Client: What stands out at this site on the bacterial phenylacetic acid degradation protein?

Consultant: A phenylalanine in one of its loops, whose ring touches all three CDRs of the starting nanobody. Each structure and binding verdict here is computed, not measured.

Client: These are the sequences, each numbered straight through, without an antibody scheme.

Target: MPIYQIDGLTPVVPEESFVHPTAVLIGDVILGKGVYVGPNASLRGDFGRIVVKDGANIQDNCVMHGFPEQDTVVEEDGTYWS

Starting nanobody: QVQLQESGGGLVQAGGSLRLSCAASRSIDSFNATNWYRQPPGMQRELVATIMSDGRTNYADSVKGRFTISRDRARNTVYLQMNSLKPEDTGVYYCNAIQLSGSGIDYDEYWGQGTQVTVSS

Predicted structure:
Amino acid sequence: MPIYQIDGLTPVVPEESFVHPTAVLIGDVILGKGVYVGPNASLRGDFGRIVVKDGANIQDNCVMHGFPEQDTVVEEDGTYWS
Amino acid sequence: QVQLQESGGGLVQAGGSLRLSCAASRSIDSFNATNWYRQPPGMQRELVATIMSDGRTNYADSVKGRFTISRDRARNTVYLQMNSLKPEDTGVYYCNAIQLSGSGIDYDEYWGQGTQVTVSS
Repeated sequence: MPIYQIDGLTPVVPEESFVHPTAVLIGDVILGKGVYVGPNASLRGDFGRIVVKDGANIQDNCVMHGFPEQDTVVEEDGTYWS
Repeated sequence: QVQLQESGGGLVQAGGSLRLSCAASRSIDSFNATNWYRQPPGMQRELVATIMSDGRTNYADSVKGRFTISRDRARNTVYLQMNSLKPEDTGVYYCNAIQLSGSGIDYDEYWGQGTQVTVSS
């Protein structure tokens, strides 16, 4: 799957979520339940933590890169566009 | 080969309702996700709603509270009930289904031909 460990951190993808096979999740990424991650999305948690809360969606082709000292958060039921 | 056929589009005044249908040529239980996308004039497709194999649903912010995705397993059909329609909802609506291979490396993706929804002010 398109899920990659870095620095001992592996993305957390609950069974109750959907990650499109063309999406890429790296490192410190935490998905909630009912999350949809669209085609070609890139969630890069190699620099800071990314949290996608329950029911949120990541639209097609979006890129998200975490930053240190502060979680990058998509709120419950929220939509992320980049 | 899977076929998806959308229906239910049309012209409607703002504030009105439409129900879109997506009839599948195989059991919809075989899909890991079944989605509605829309393509507004001159824009890229965007996800509107998802129903996952376990029945969980997901909605774009712009339609939450107004649109409902549902399914009828007996008819192999997924629906999008669209209420309180706005001119911004105008576009071609596409049904999309994704079936993952058992290994998770390969997948199949199916698209319908689309149905036009036009919301007049």

Consultant: That phenylalanine is the target's Phe18. Nearby, target Tyr36 meets the nanobody's CDR1, CDR2 and framework. Every edit is in the nanobody, and each mutant is compared with the baseline, the best design so far.

Client: What does N32F do in CDR1?

Consultant: Predicted binding is sharply reduced. The binder's Asn32 rests against target Phe18, and the mutant has no reliable pose. Two rings can stack, but there may be no room here.

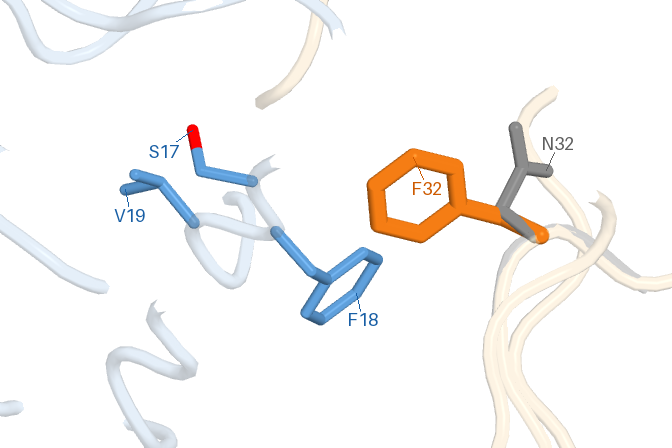
N32F overlaid on the baseline pose near target Ser17, Phe18 and Val19, with the old side chain gray, the new one orange and the target blue. Here and below, any dashes link polar atoms that lie close in one sampled model; the text follows the consensus of the predictions, so the two can differ.

Client: And M52E+G104A?

Consultant: It scores far below the baseline, with no dependable pose. Met52 in CDR2 lies against target Ser17, Phe18, Gly34 and Tyr36, while Gly104 in CDR3 only grazes target Met1. Burying a charge in that largely nonpolar patch could be costly, though the edits aren't separated.

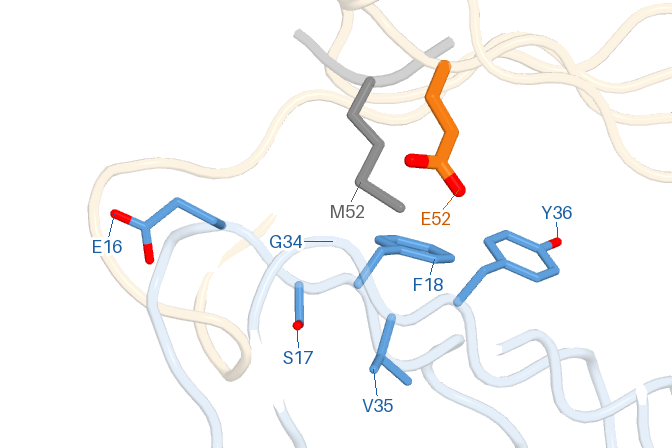
M52E beside target Ser17, Phe18, Gly34 and Tyr36.

Client: How about M52W+N58H, both in CDR2?

Consultant: Predicted affinity decreases steeply, and the pose is uncertain. The binder's Asn58 hydrogen-bonds to target Asn57 and the backbone of target Gly34, Gly55 and Ala56. Histidine may not reproduce that network, or tryptophan may overfill Met52's space.

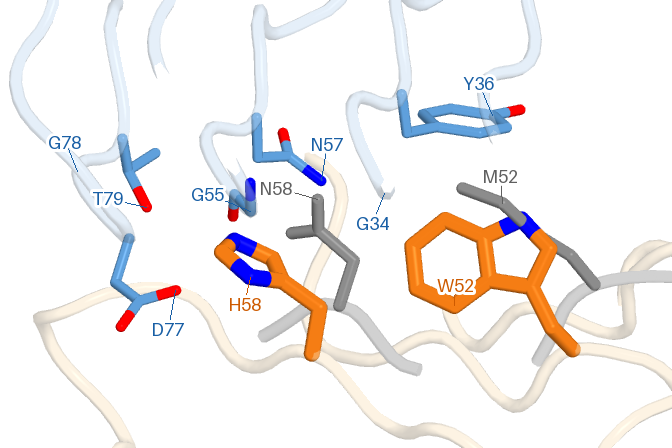
M52W+N58H near target Gly34, Tyr36, Gly55 and Asn57.

Client: What about L100Y+E109T in CDR3?

Consultant: This mutant scores below the baseline. The binder's Leu100 sits against target Phe18 and Pro21, and its Glu109 just brushes target His20. Without a trustworthy new pose, the contacts can't say which edit costs more.

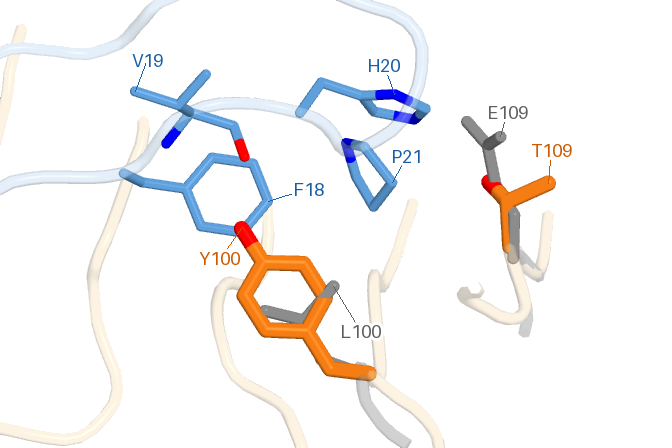
L100Y+E109T overlaid on the baseline pose by target Phe18, His20 and Pro21.

Client: How does A33Q+I98K fare?

Consultant: Predicted binding is greatly reduced, and no clear pose emerges. Ala33 in CDR1 and Ile98 in CDR3 both touch target Phe18, with Ile98 also reaching target His20. Longer, polar replacements plausibly suit that ring poorly.

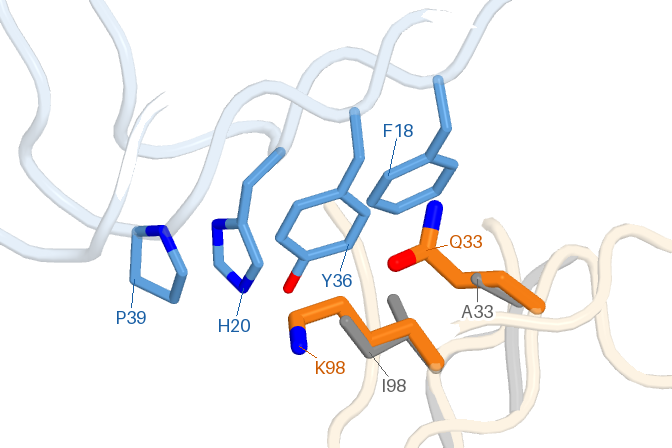
A33Q+I98K overlaid on the baseline pose near target Phe18, His20 and Tyr36.

Client: And A33V alone?

Consultant: Predicted binding is improved, so this becomes the baseline. Valine keeps alanine's contact with target Phe18, and its two extra carbons may fill the space more snugly. The contacts alone don't explain the gain, since binder Met52 loses target Phe18 and binder Ile98 loses target His20.

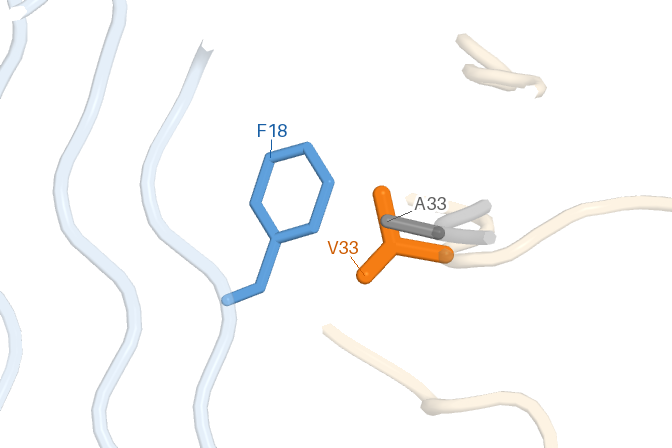
A33V next to target Phe18.

Client: What happens with L100K?

Consultant: Predicted affinity decreases markedly, leaving no convincing pose. Leucine offers a branched hydrocarbon surface to target Phe18 and Pro21, and a flexible, charged lysine is probably a poor substitute.

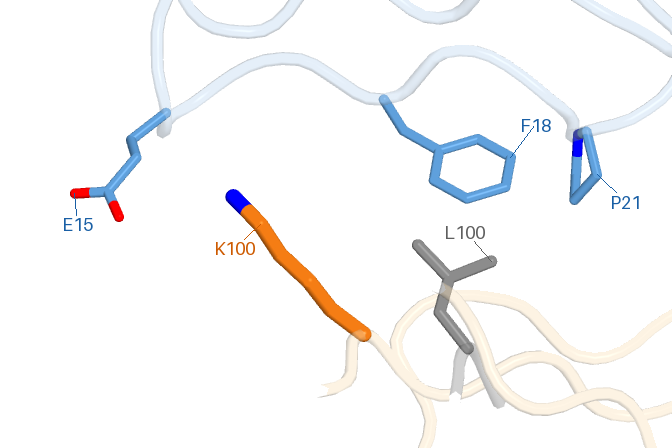
L100K among target Glu15, Phe18 and Pro21.

Client: And N35Q+Y107V?

Consultant: It scores far below the baseline, without a settled pose. Asn35 in CDR1 hydrogen-bonds to target Tyr36, and Tyr107 in CDR3 covers target His20, Pro21 and Thr22. Glutamine may overshoot the bond, or valine may cover too little.

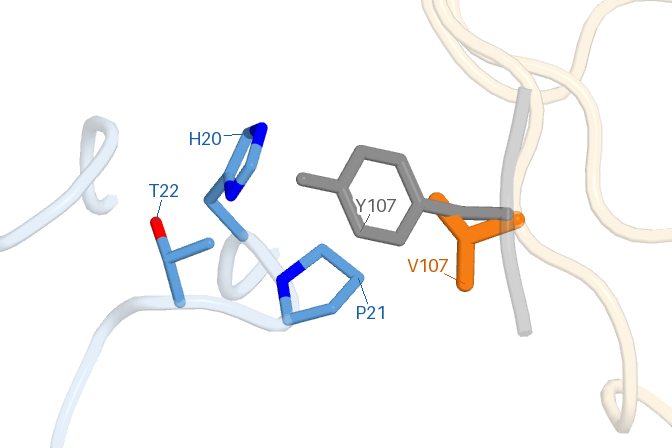
Y107V overlaid on the baseline pose beside target His20, Pro21 and Thr22.

Client: What does I98F+Y107F give?

Consultant: A large decrease in predicted affinity, and an unreliable pose. A ring replacing binder Ile98 could crowd target Phe18. The other edit removes only a hydroxyl beside target His20, Pro21 and Thr22, but it can't be ruled out.

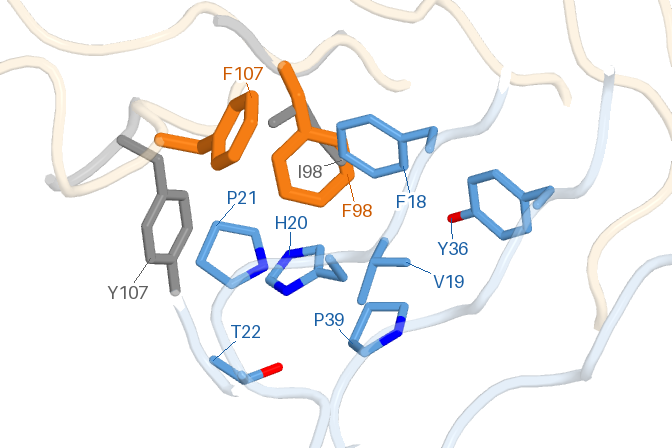
I98F+Y107F overlaid on the baseline pose around target Phe18, His20, Pro21 and Thr22.

Client: How about D54R+R56Y in CDR2?

Consultant: Predicted affinity increases, and both edits join the baseline. Binder Asp54 hardly reaches target Glu16, whereas arginine lies against target Glu15 and Glu16, forming a salt bridge with Glu15. Binder Arg56 touches Glu16 but sits near the like charge of target Lys33; tyrosine rests on both and on target Gly34. Binder Met52 also gains target Val35. Better charge matching is a likely reason, though neither edit is isolated.

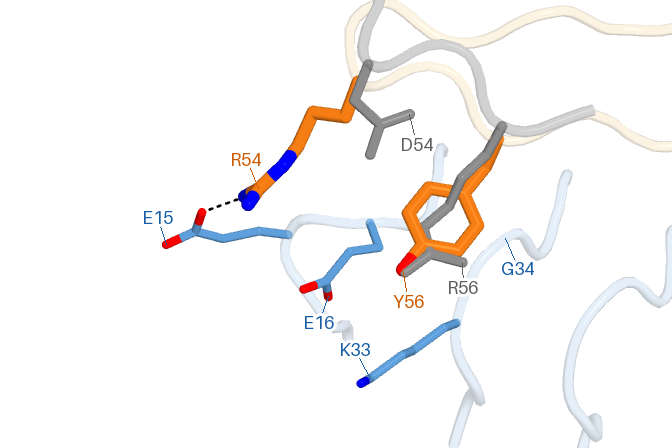
D54R+R56Y with target Glu15, Glu16, Lys33 and Gly34.

Client: And G104R?

Consultant: Predicted binding is essentially unchanged, so the baseline stays. Binder Gly104 has no lasting contact, and the arginine mutant adds a hydrogen bond to target Met1. That bond joins two backbones and makes no use of the new side chain.

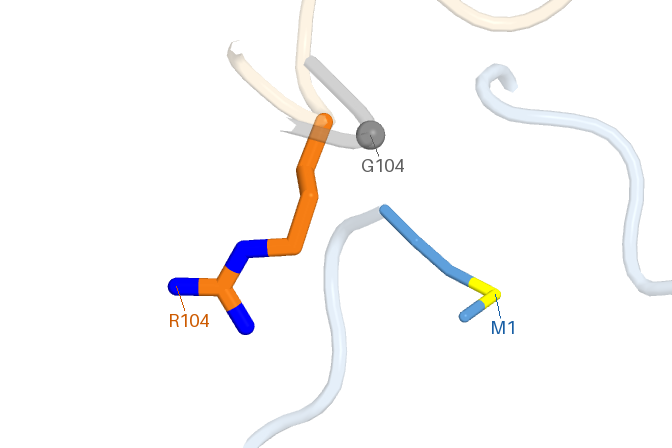
G104R near target Met1.

Client: What about Y56H+Y59F in CDR2?

Consultant: It scores about level with the baseline and isn't kept. Histidine still touches target Glu16 and Gly34, losing Lys33. Binder position 59 bonds to target Asn57 through its backbone, which phenylalanine does equally well, so that hydroxyl seems dispensable.

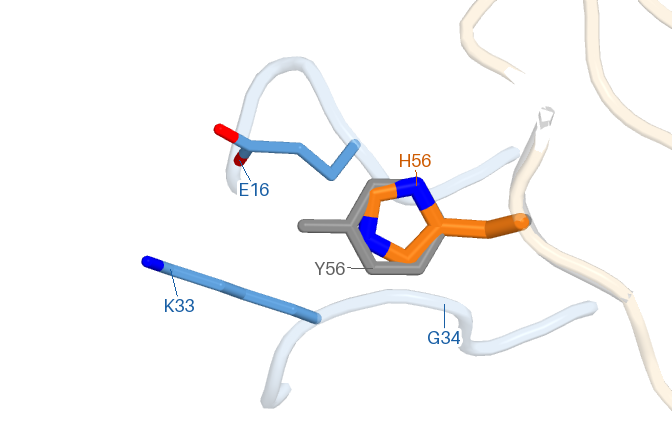
Y56H beside target Glu16, Lys33 and Gly34.

Client: How does L100Y+E109Y compare?

Consultant: Predicted binding is strongly reduced. Binder Tyr100 keeps leucine's contacts with target Phe18 and Pro21, adding target Met1 and a hydrogen bond to the backbone of target Val19. But binder Glu109 hydrogen-bonds to target His20 in this baseline, and Tyr109 makes no stable contact. That loss may matter, or Tyr100, present in an earlier weaker mutant too, may fit poorly despite touching more.

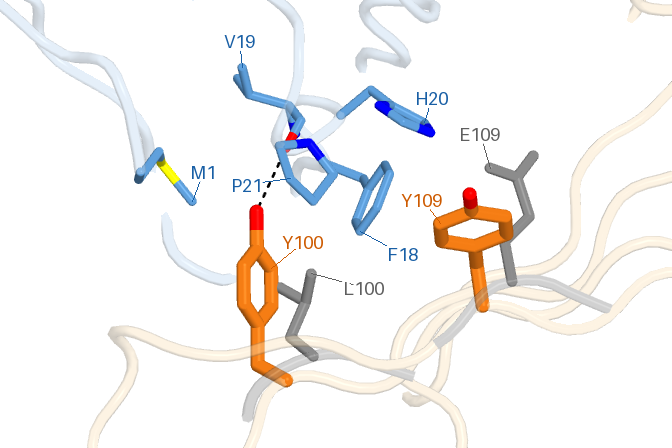
L100Y+E109Y near target Met1, Phe18, Val19, His20 and Pro21.

Client: And M52F+G104R?

Consultant: This scores above the baseline, and both edits carry forward. Binder Phe52 meets the same target residues as methionine: Ser17, Phe18, Gly34, Val35 and Tyr36. Binder Arg104 only skims target Met1, and binder Arg54 and Asn58 lose some packing. Since G104R alone makes little difference, the gain probably comes from Phe52, whose flat, rigid ring may fit the patch more closely.

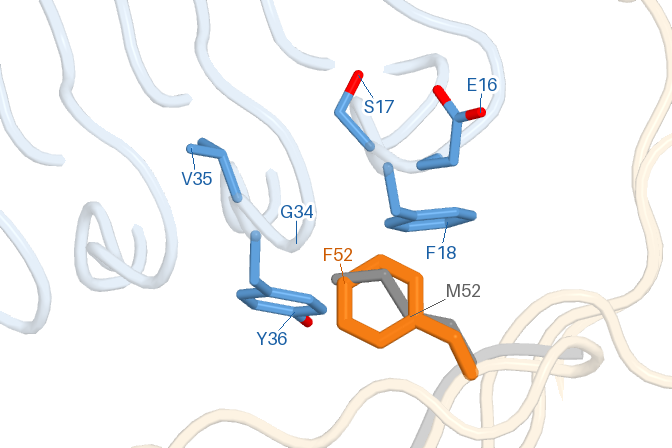
M52F against target Ser17, Phe18, Gly34, Val35 and Tyr36.

Client: What comes of R54D+L100I?

Consultant: Predicted affinity decreases sharply. Binder Arg54, now salt-bridged to target Glu16, gives way to a like-charged aspartate that scarcely touches it. Binder Tyr56 trades Glu16 for target Lys33, and binder Thr50 loses target Tyr36. Isoleucine keeps leucine's contacts with target Phe18 and Pro21, so I suspect the charge reversal, although the changed branching could contribute.

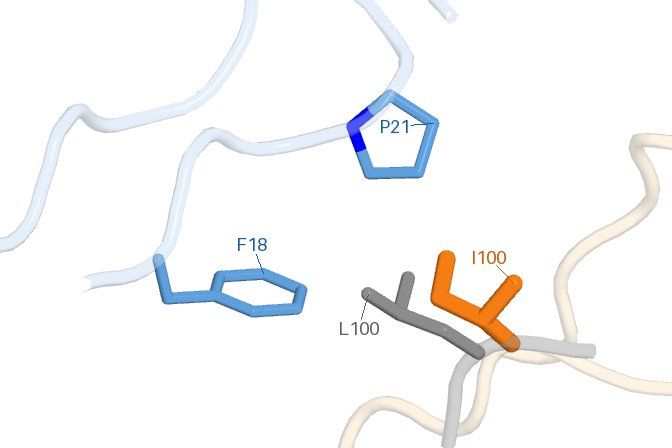
L100I by target Phe18 and Pro21.

Client: And F52L?

Consultant: Predicted binding is heavily reduced. Of the ring's target partners, leucine retains only Gly34. Binder Asn58 also loses its hydrogen bonds to target Gly55, Ala56 and Asn57, and new contacts elsewhere don't compensate. Being hydrophobic is apparently not enough: leucine may lack the reach of methionine or phenylalanine.

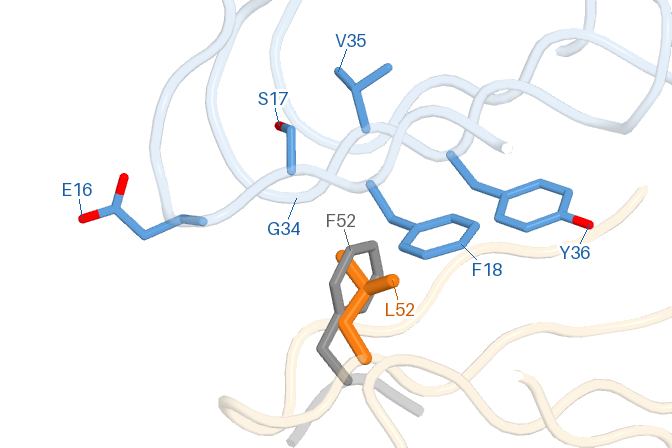
F52L near target Ser17, Phe18, Gly34, Val35 and Tyr36.

Client: What about Y107D+E109R?

Consultant: The mutant scores far below the baseline and has no credible pose. It removes both the binder ring lying on target His20 and Pro21 and the glutamate bonded to His20. Either loss could be responsible.

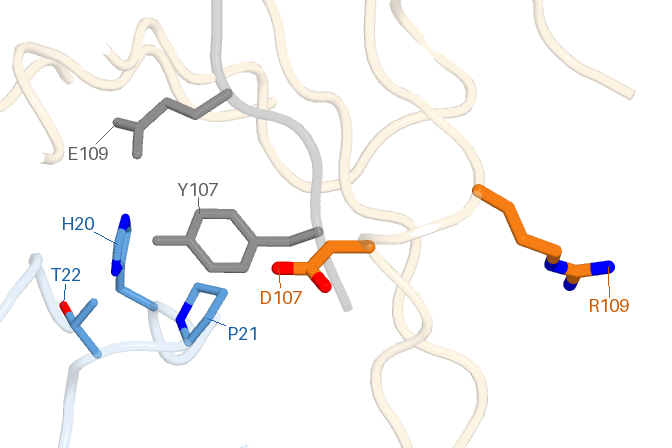
Y107D+E109R beside target His20, Pro21 and Thr22.

Client: And S103T in CDR3?

Consultant: Predicted binding is effectively unchanged, and the baseline stands. Neither serine nor threonine holds a contact with the target, so the added methyl probably has nothing to act on.

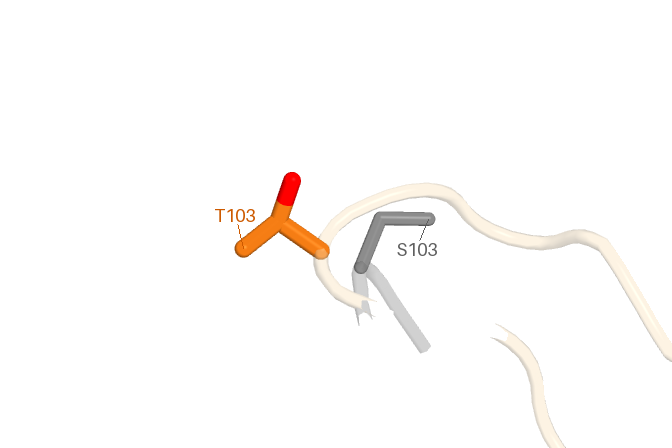
S103T, with no target residue close enough to draw.

Client: Which design is best overall?

Consultant: The one carrying A33V+M52F+D54R+R56Y+G104R. Its predicted binding is greatly improved over the start, although confidence in the modelled interface is only moderate.

Final nanobody: QVQLQESGGGLVQAGGSLRLSCAASRSIDSFNVTNWYRQPPGMQRELVATIFSRGYTNYADSVKGRFTISRDRARNTVYLQMNSLKPEDTGVYYCNAIQLSGSRIDYDEYWGQGTQVTVSS

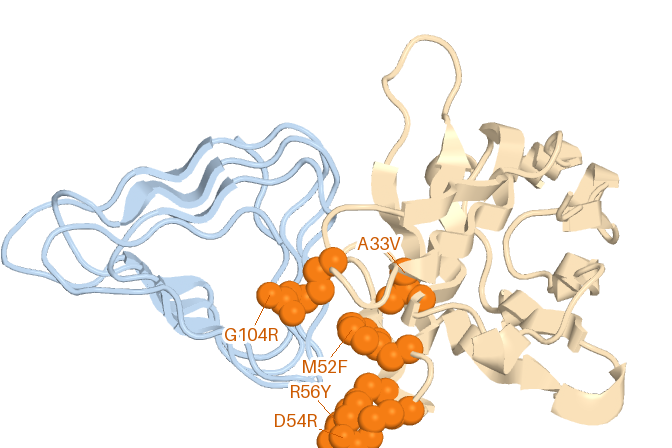
The final complex, with the target pale blue, the binder pale orange and the changed side chains as orange spheres.

Client: So what does this target want from a binder?

Consultant: The predictions favor a close, mostly nonpolar fit around target Phe18, supplied by binder Val33, Phe52, Ile98 and Leu100, with Asn32 alongside. Phenylalanine is the preferred residue tried at 52, spanning target Phe18 and Tyr36. Near the target's acidic Glu15 and Glu16, they favor arginine at binder position 54 paired with an uncharged ring at 56.

The favored designs also retain binder Asn35 and Tyr37 bonding to target Tyr36, Asn58 bonding to the target backbone, and Tyr107 and Glu109 at target His20. Edits at 35, 58, 107 and 109 come only in pairs, so their individual importance is uncertain. Framework residues Tyr37, Glu46, Leu47, Asp61 and Lys64 contact the target but are untested, while binder positions 103 and 104 seem to contribute little.

The predictions argue against charged residues facing target Phe18, rings at binder positions 32, 98 or 100, leucine at 52 and an acid at 54, with the firmest evidence coming from the single edits N32F, L100K and F52L.